User: A lone phenylalanine sits among the aliphatic and charged side chains of a helical site on L-2-amino-thiazoline-4-carboxylic acid hydrolase from Candidatus Thorarchaeota. What does this site want from an 86-residue minibinder?

Target: MTENQHYPLEEWLESFYQSEKRHLMEKATILYALEKNFGVGVREIVREERAKSVHSQWIAIAKQTAGTSIKDLIETLWAPLQQKGILRYEVIETKEEKTCLKVTSCLFARLAEELNIPSDWGYDLYCSDDEHMVRGFNQRMKFSRSKTLMEGHDCCDHCYHMT

Starting binder: NDDELKKKYARFLVMFADRELDEVLENGDFDDRDDLREALRDAMKDYAKKKKIKLSKKAQRKLVSYMVNVLFDGPDVEFDASGDDD

Predicted structure:
């Protein structure tokens, strides 16, 4: 009688977490092996290829959105992730040309910690994408951040500024 | 020559692992090395074609085998680039 009273979002999130955990573990295993066999340049290759791929993806996303304001970025990127339970953020400053938010929990940072992924690898595989998303979405939008949960800080302090 | 070939292979495997590996692994349970090998071979061939990266059949086989061995045996598996002219 109570099966229909499960919260599907919570079950989806657990399934997503276990799937992402498996994928990250296997990807990291491959990348560690590559670094051992081909040298230290592997990390730079990862950064370069993700930068190109993510930037291109977000150029395409921007063409499909109604606009490319800071509000549009938050509604396209951050609000859906929070709705799914993947992360939690708070808007801490809103001005006409500037918005800052604080990410207080992040599934990907938790996952990297659980799997003992070095924080710089976790940053390169997840957090580094954020600046390329922003530049692809709107080339006049600047992104700044000085802290990340991935690096062991108590939050990610994202600020967006229109130029 | 040998260093440039290793760099080409490293870049291909990094790109493939970052872009395609999650989808390959999500689409199947790979308890059998031969099943994983077949899936990776197909995915790598398609990805190389998509990115216009030339890989000989011999090179593709070496890269697929390396990935299978790393995924089953762990990251200490060595890559053998010897004897590859491509």
């Amino acid at each position: 009688m109570t099966e229909n009273q499960h919260y599907p979002l919570e079950e989806w999130l657990e399934s997503f977490y276990q799937s992402e955990k498996r994928h990250l573990m296997e990807k990291a295993t491959i990348l560690y092996a590559l670094e051992k066999n081909f040298g230290v340049g592997v990390r730079e290759i990862v950064r370069e290829e993700r930068a190109k791929s993510v930037h291109s993806q977000w150029i395409a996303i921007a063409k499909q959105t109604a606009g490319t304001s800071i509000k549009d970025l938050i509604e396209t990127l951050w609000a859906p992730l929070q709705q799914k339970g993947i992360l939690r953020y708070e808007v801490i400053e809103t001005k006409e040309e500037k918005t800052c938010l604080k990410v207080t929990s992040c599934l990907f940072a938790r996952l990297a910690e659980e799997l003992n992924i070095p924080s710089d690898w976790g940053y390169d595989l997840y957090c580094s994408d954020d600046e390329h998303m922003v530049r692809g979405f709107n080339q006049r939008m600047k992104f700044s951040r000085s802290k990340t949960l991935m690096e062991g800080h108590d939050c990610c302090d994202h600020c967006y500024h229109m130029t | 020559n040998d260093d440039e070939l290793k760099k080409k292979y490293a870049r291909f495997l990094v790109m493939f692992a970052d872009r395609e590996l999650d989808e390959v692994l999500e689409n199947g349970d790979f308890d059998d090395r031969d099943d994983l090998r077949e899936a990776l071979r197909d995915a790598m061939k398609d990805y190389a074609k998509k990115k216009k990266i030339k890989l000989s059949k011999k090179a593709q086989r070496k890269l697929v085998s390396y990935m299978v061995n790393v995924l089953f045996d762990g990251p200490d598996v060595e890559f053998d680039a010897s004897g590859d002219d491509d």

Expert: The structures and binding outcomes here are all computed, with no measurements behind them. Binder helix 1, helix 3 and the following loop meet the site around that phenylalanine, target F38. Each step mutates the template, meaning the best binder so far.

User: Is it a worse binder after L to A at position 21, P to R at 75 and E to K at 78?

Expert: Yes, it is predicted to bind worse. Binder P75 rests against target A33, whereas arginine finds no lasting partner, and binder V77 loses its backbone hydrogen bond to target N37. Faint contacts at 21 and 78 also dwindle, so the blame cannot be assigned.

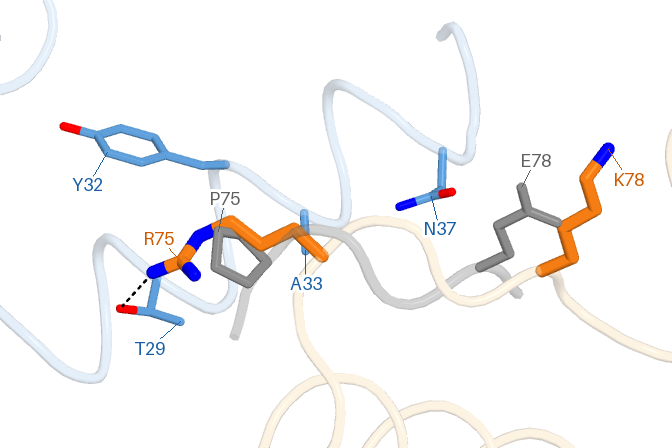
P to R at position 75 and E to K at 78 near target A33 and N37, with old side chains gray, new ones orange and target residues blue. Each close-up shows one of several predicted models, with close polar atoms joined by dashes; only those that persist from model to model count as bonds in the text.

User: Which direction does binding move with A to V at position 10, V to A at 14 and L to Y at 71?

Expert: Predicted binding stays flat. Position 10 still meets target F38, alanine 14 only grazes target I45 and V46, and tyrosine 71 keeps target E26 but leaves I30.

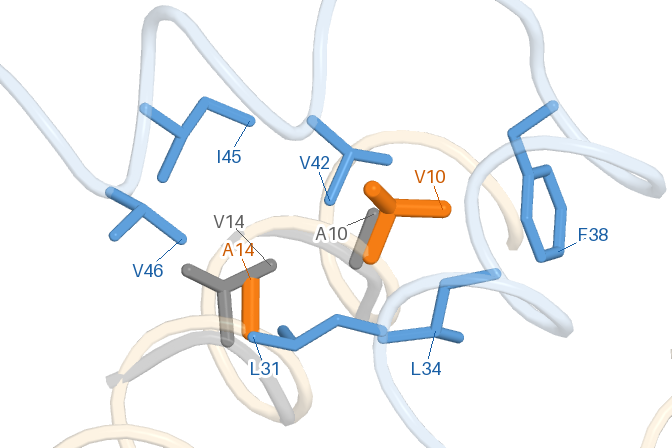
V to A at position 14 and A to V at 10, near target F38, I45 and V46.

User: Where does E to Q at position 26 land relative to the template?

Expert: On par, as modelled. Glutamine hydrogen-bonds to target H23, where glutamate simply packed, but binder D22 loses its salt bridge to target K27.

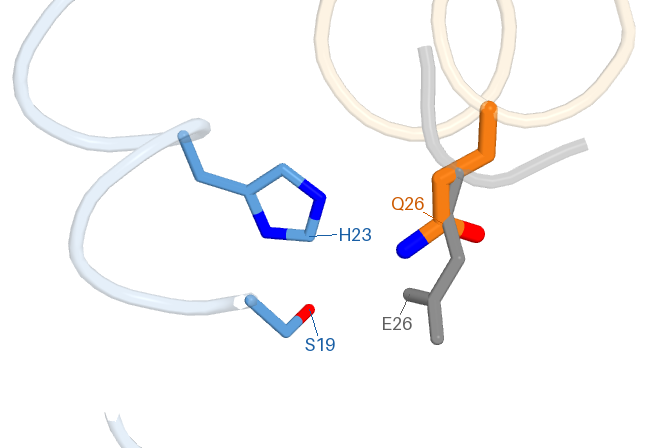
E to Q at position 26, beside target S19 and H23.

User: Does E to S at position 26 weaken binding?

Expert: No, predicted binding is about the same. Serine makes the same trade, suggesting that side-chain length matters little here.

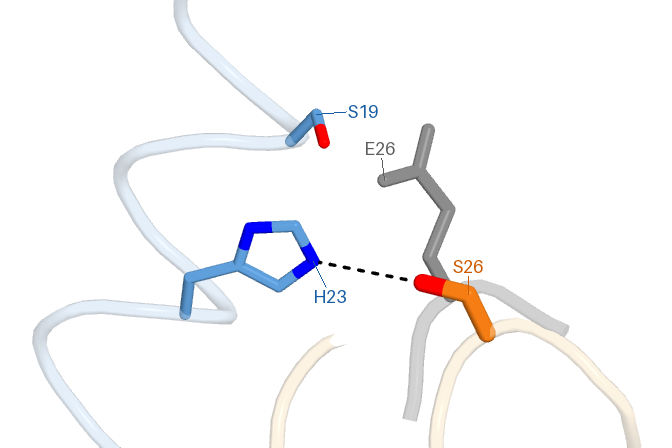
E to S at position 26, beside target S19 and H23.

User: Which way does binding go with D to Y at position 76?

Expert: Nowhere, in the prediction. A salt bridge to target K36 gives way to packing against target Y32, apparently an even exchange.

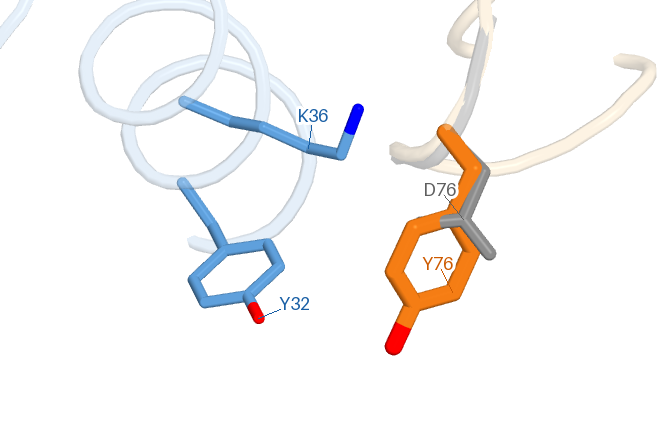
D to Y at position 76, with target Y32 and K36.

User: Where do R to K at position 11, D to Q at 18 and D to S at 22 leave the binder?

Expert: Level with the template, as computed. Salt bridges to target E48, K27 and R50 disappear, but lysine still pairs with target E49, glutamine hydrogen-bonds to R50, and serine stays against target H23.

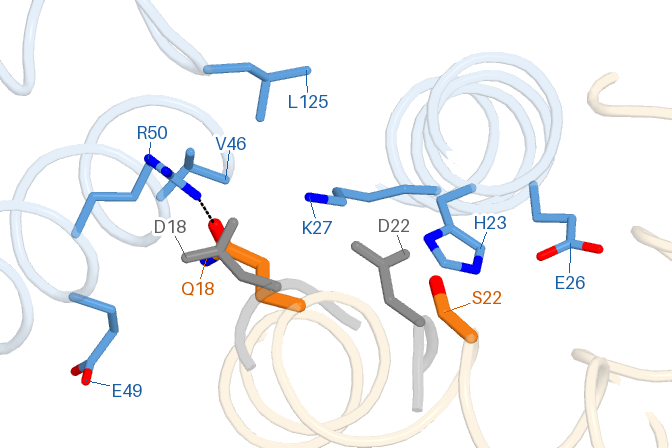
D to Q at position 18 and D to S at 22, near target H23, K27 and R50.

User: Is binding worse with R to K at position 11 alone?

Expert: No, it is predicted to hold steady. Lysine keeps the contact with target I45 and the salt bridge to E49, so the lost bridge to E48 seems dispensable.

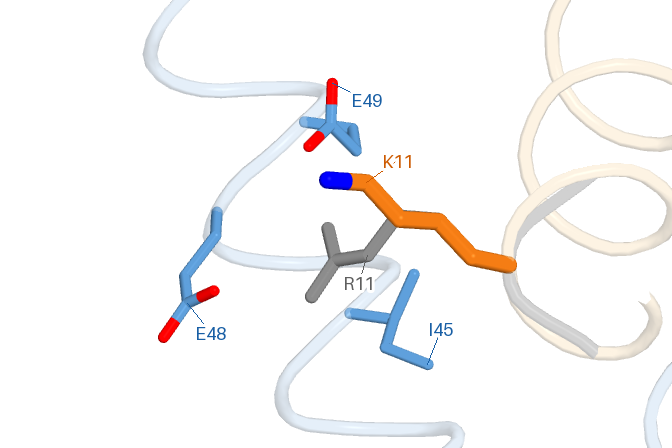
R to K at position 11, with target I45, E48 and E49.

User: How does binding move with Y to F at position 66?

Expert: Upward in the prediction, and this becomes the template. Tyrosine hydrogen-bonds to target N37 and the A33 backbone, while phenylalanine nestles against A33, L34 and N37. This largely nonpolar patch may suit a ring without a hydroxyl.

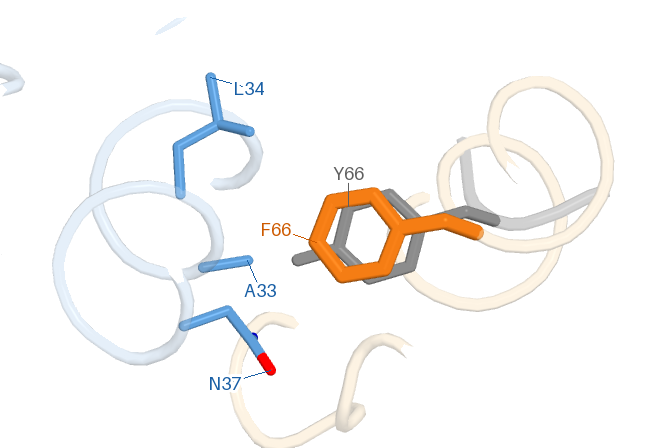
Y to F at position 66, against target A33, L34 and N37.

User: Where does V to Y at position 70 land?

Expert: Below the template, as modelled. Tyrosine retains valine's contacts with target T29, I30 and A33 and adds a hydrogen bond to the I30 backbone. However, binder F66 loses target A33 and binder L71 loses I30, suggesting that the bulky ring crowds its neighbours.

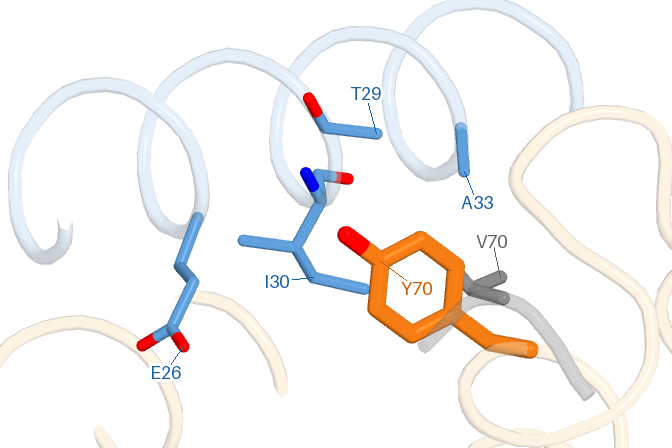
V to Y at position 70, with target T29, I30 and A33.

User: Is the binder worse after D to S at position 18?

Expert: Yes, it is predicted to bind far worse. Aspartate forms salt bridges with target K27 and R50, while serine hardly reaches R50. Since glutamine is tolerated in the earlier combination, a polar group reaching R50 may matter more than charge itself.

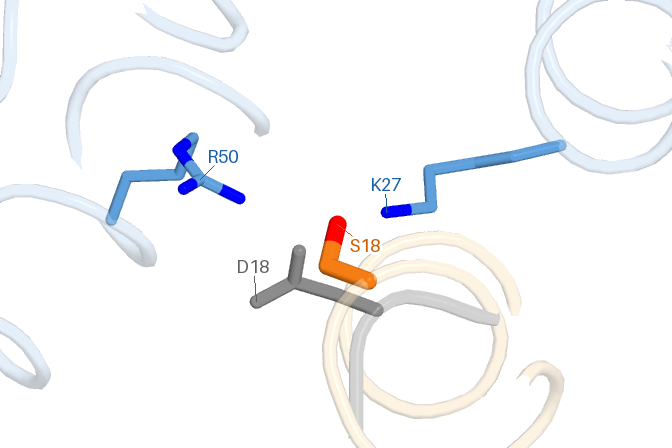
D to S at position 18, with target K27 and R50.

User: Which direction does R to D at position 19 take binding?

Expert: Upward, as computed, and the mutation joins the template. Arginine has a salt bridge and a backbone hydrogen bond with target E49, whereas aspartate has no stable partner. Binder P75 gains target Y32, but the contacts do not readily explain the improvement.

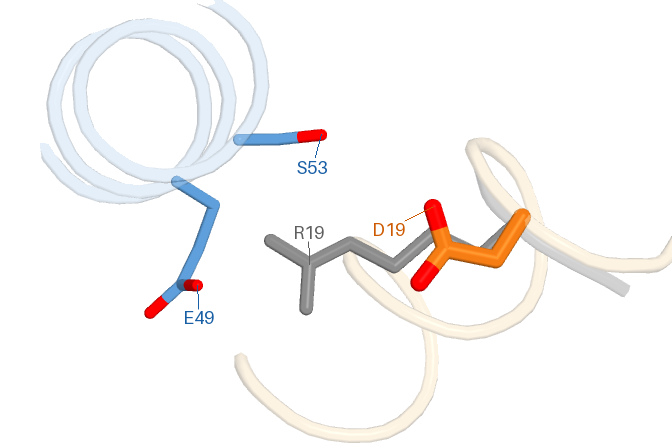
R to D at position 19, near target E49 and S53.

User: Where does a variant with R to K at position 11, L to R at 21 and E to A at 26 fall?

Expert: Far below the template in predicted binding. Lysine again loses target E48, arginine gives up leucine's light touch on target I30, and alanine drops the hydrogen bond to target H23. Lysine alone is neutral on the starting binder, so suspicion falls on the other mutations or the combination.

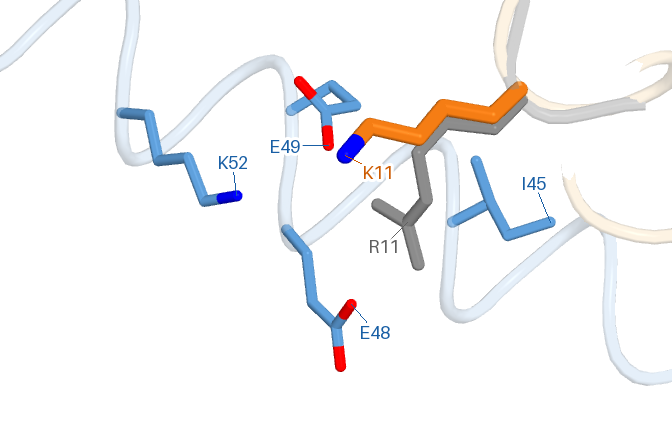
R to K at position 11, among target I45, E48, E49 and K52.

User: Does binding suffer with A to H at position 10, L to E at 13 and L to Q at 21?

Expert: Yes, the predicted loss is large. The original residues touch target F38, L34 and, lightly, I30. The variant cannot be placed reliably, so its contacts are unknown, but polar side chains plausibly suit this hydrophobic surface poorly.

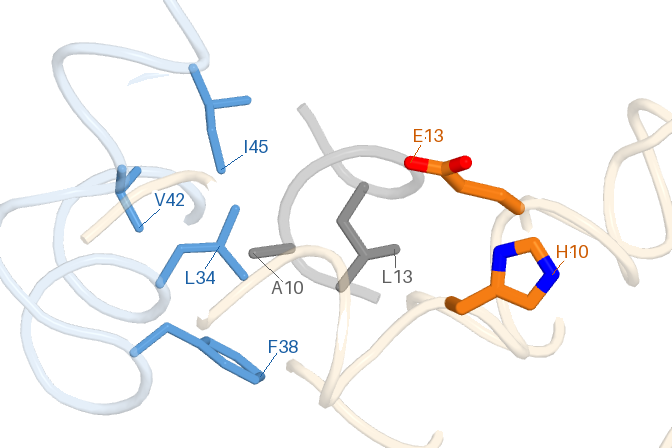
A to H at position 10 and L to E at 13, overlaid on the template's pose near target L34 and F38.

User: Which way does binding shift with L to A at position 25, E to D at 26 and F to Y at 30?

Expert: Upward, by prediction, and all three carry forward. Aspartate keeps the hydrogen bond to target H23 and adds a salt bridge to R22. Alanine mostly withdraws from target E26, which binder L21 now packs against, and position 30 stays off the interface. The new charge pair may help, but no variant isolates it.

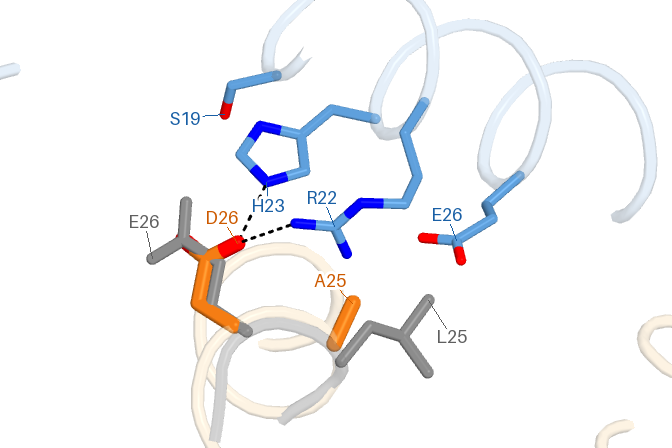
E to D at position 26 and L to A at 25, near target R22, H23 and E26.

User: Where does Y to R at position 9 stand against the template?

Expert: On par, as predicted. Tyrosine's contact with target F38 vanishes and arginine makes none, perhaps tolerably because other binder residues still cover that ring.

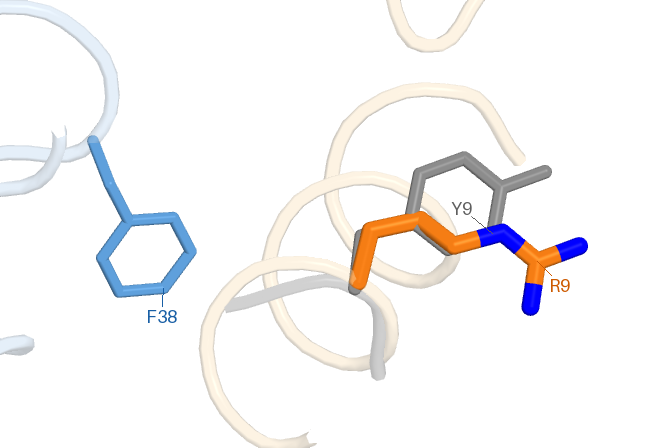
Y to R at position 9, near target F38.

User: Is it a worse binder after Y to N at position 9, L to Y at 13 and D to N at 19?

Expert: Yes, it is expected to bind worse. Position 9 loses target F38, tyrosine 13 touches F38 as well as L34, and position 19 remains unpaired. Binder V14 shifts from target V46 and E49 to V42, hinting at disturbed packing, though the individual effects cannot be separated.

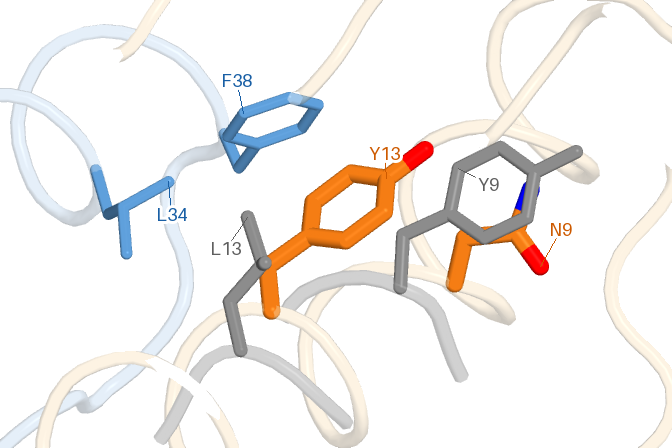
L to Y at position 13 and Y to N at 9, with target L34 and F38.

User: Which design comes out best, and what does it teach?

Expert: The template carrying D19, A25, D26, Y30 and F66 is predicted to bind far better than the start: NDDELKKKYARFLVMFADDELDEVADNGDYDDRDDLREALRDAMKDYAKKKKIKLSKKAQRKLVSFMVNVLFDGPDVEFDASGDDD

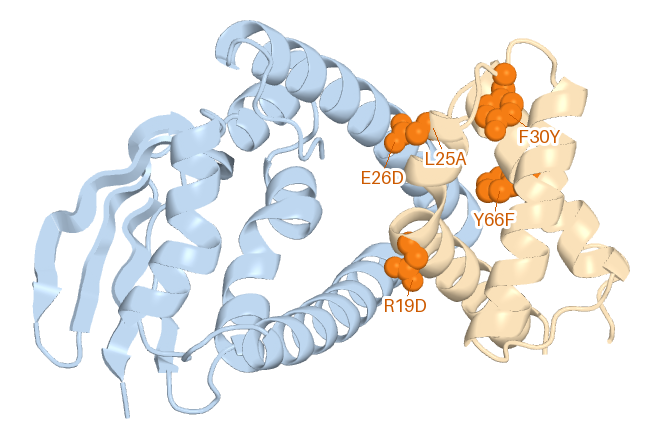
The final complex, with the target pale blue, the binder pale orange and mutated side chains as orange spheres.

The predictions favor a nonpolar core. Binder A10, L13, V14 and F79 cover target L34, F38, I45 and V46, while phenylalanine at 66 and a compact valine at 70, alongside M67 and L71, cover the stretch around target I30 and A33. The loop backbone at binder V77 and F79 hydrogen-bonds to target N37.

Around that core, they favor aspartate at 18 facing target K27 and R50, with aspartate at 26 facing target R22 and H23 in the best combination. Either arginine or lysine serves at 11, and aspartate beats arginine at 19. They disfavor serine at 18, tyrosine at 70, and combinations that make 10, 13 and 21 polar or replace L21 while adding positive charge.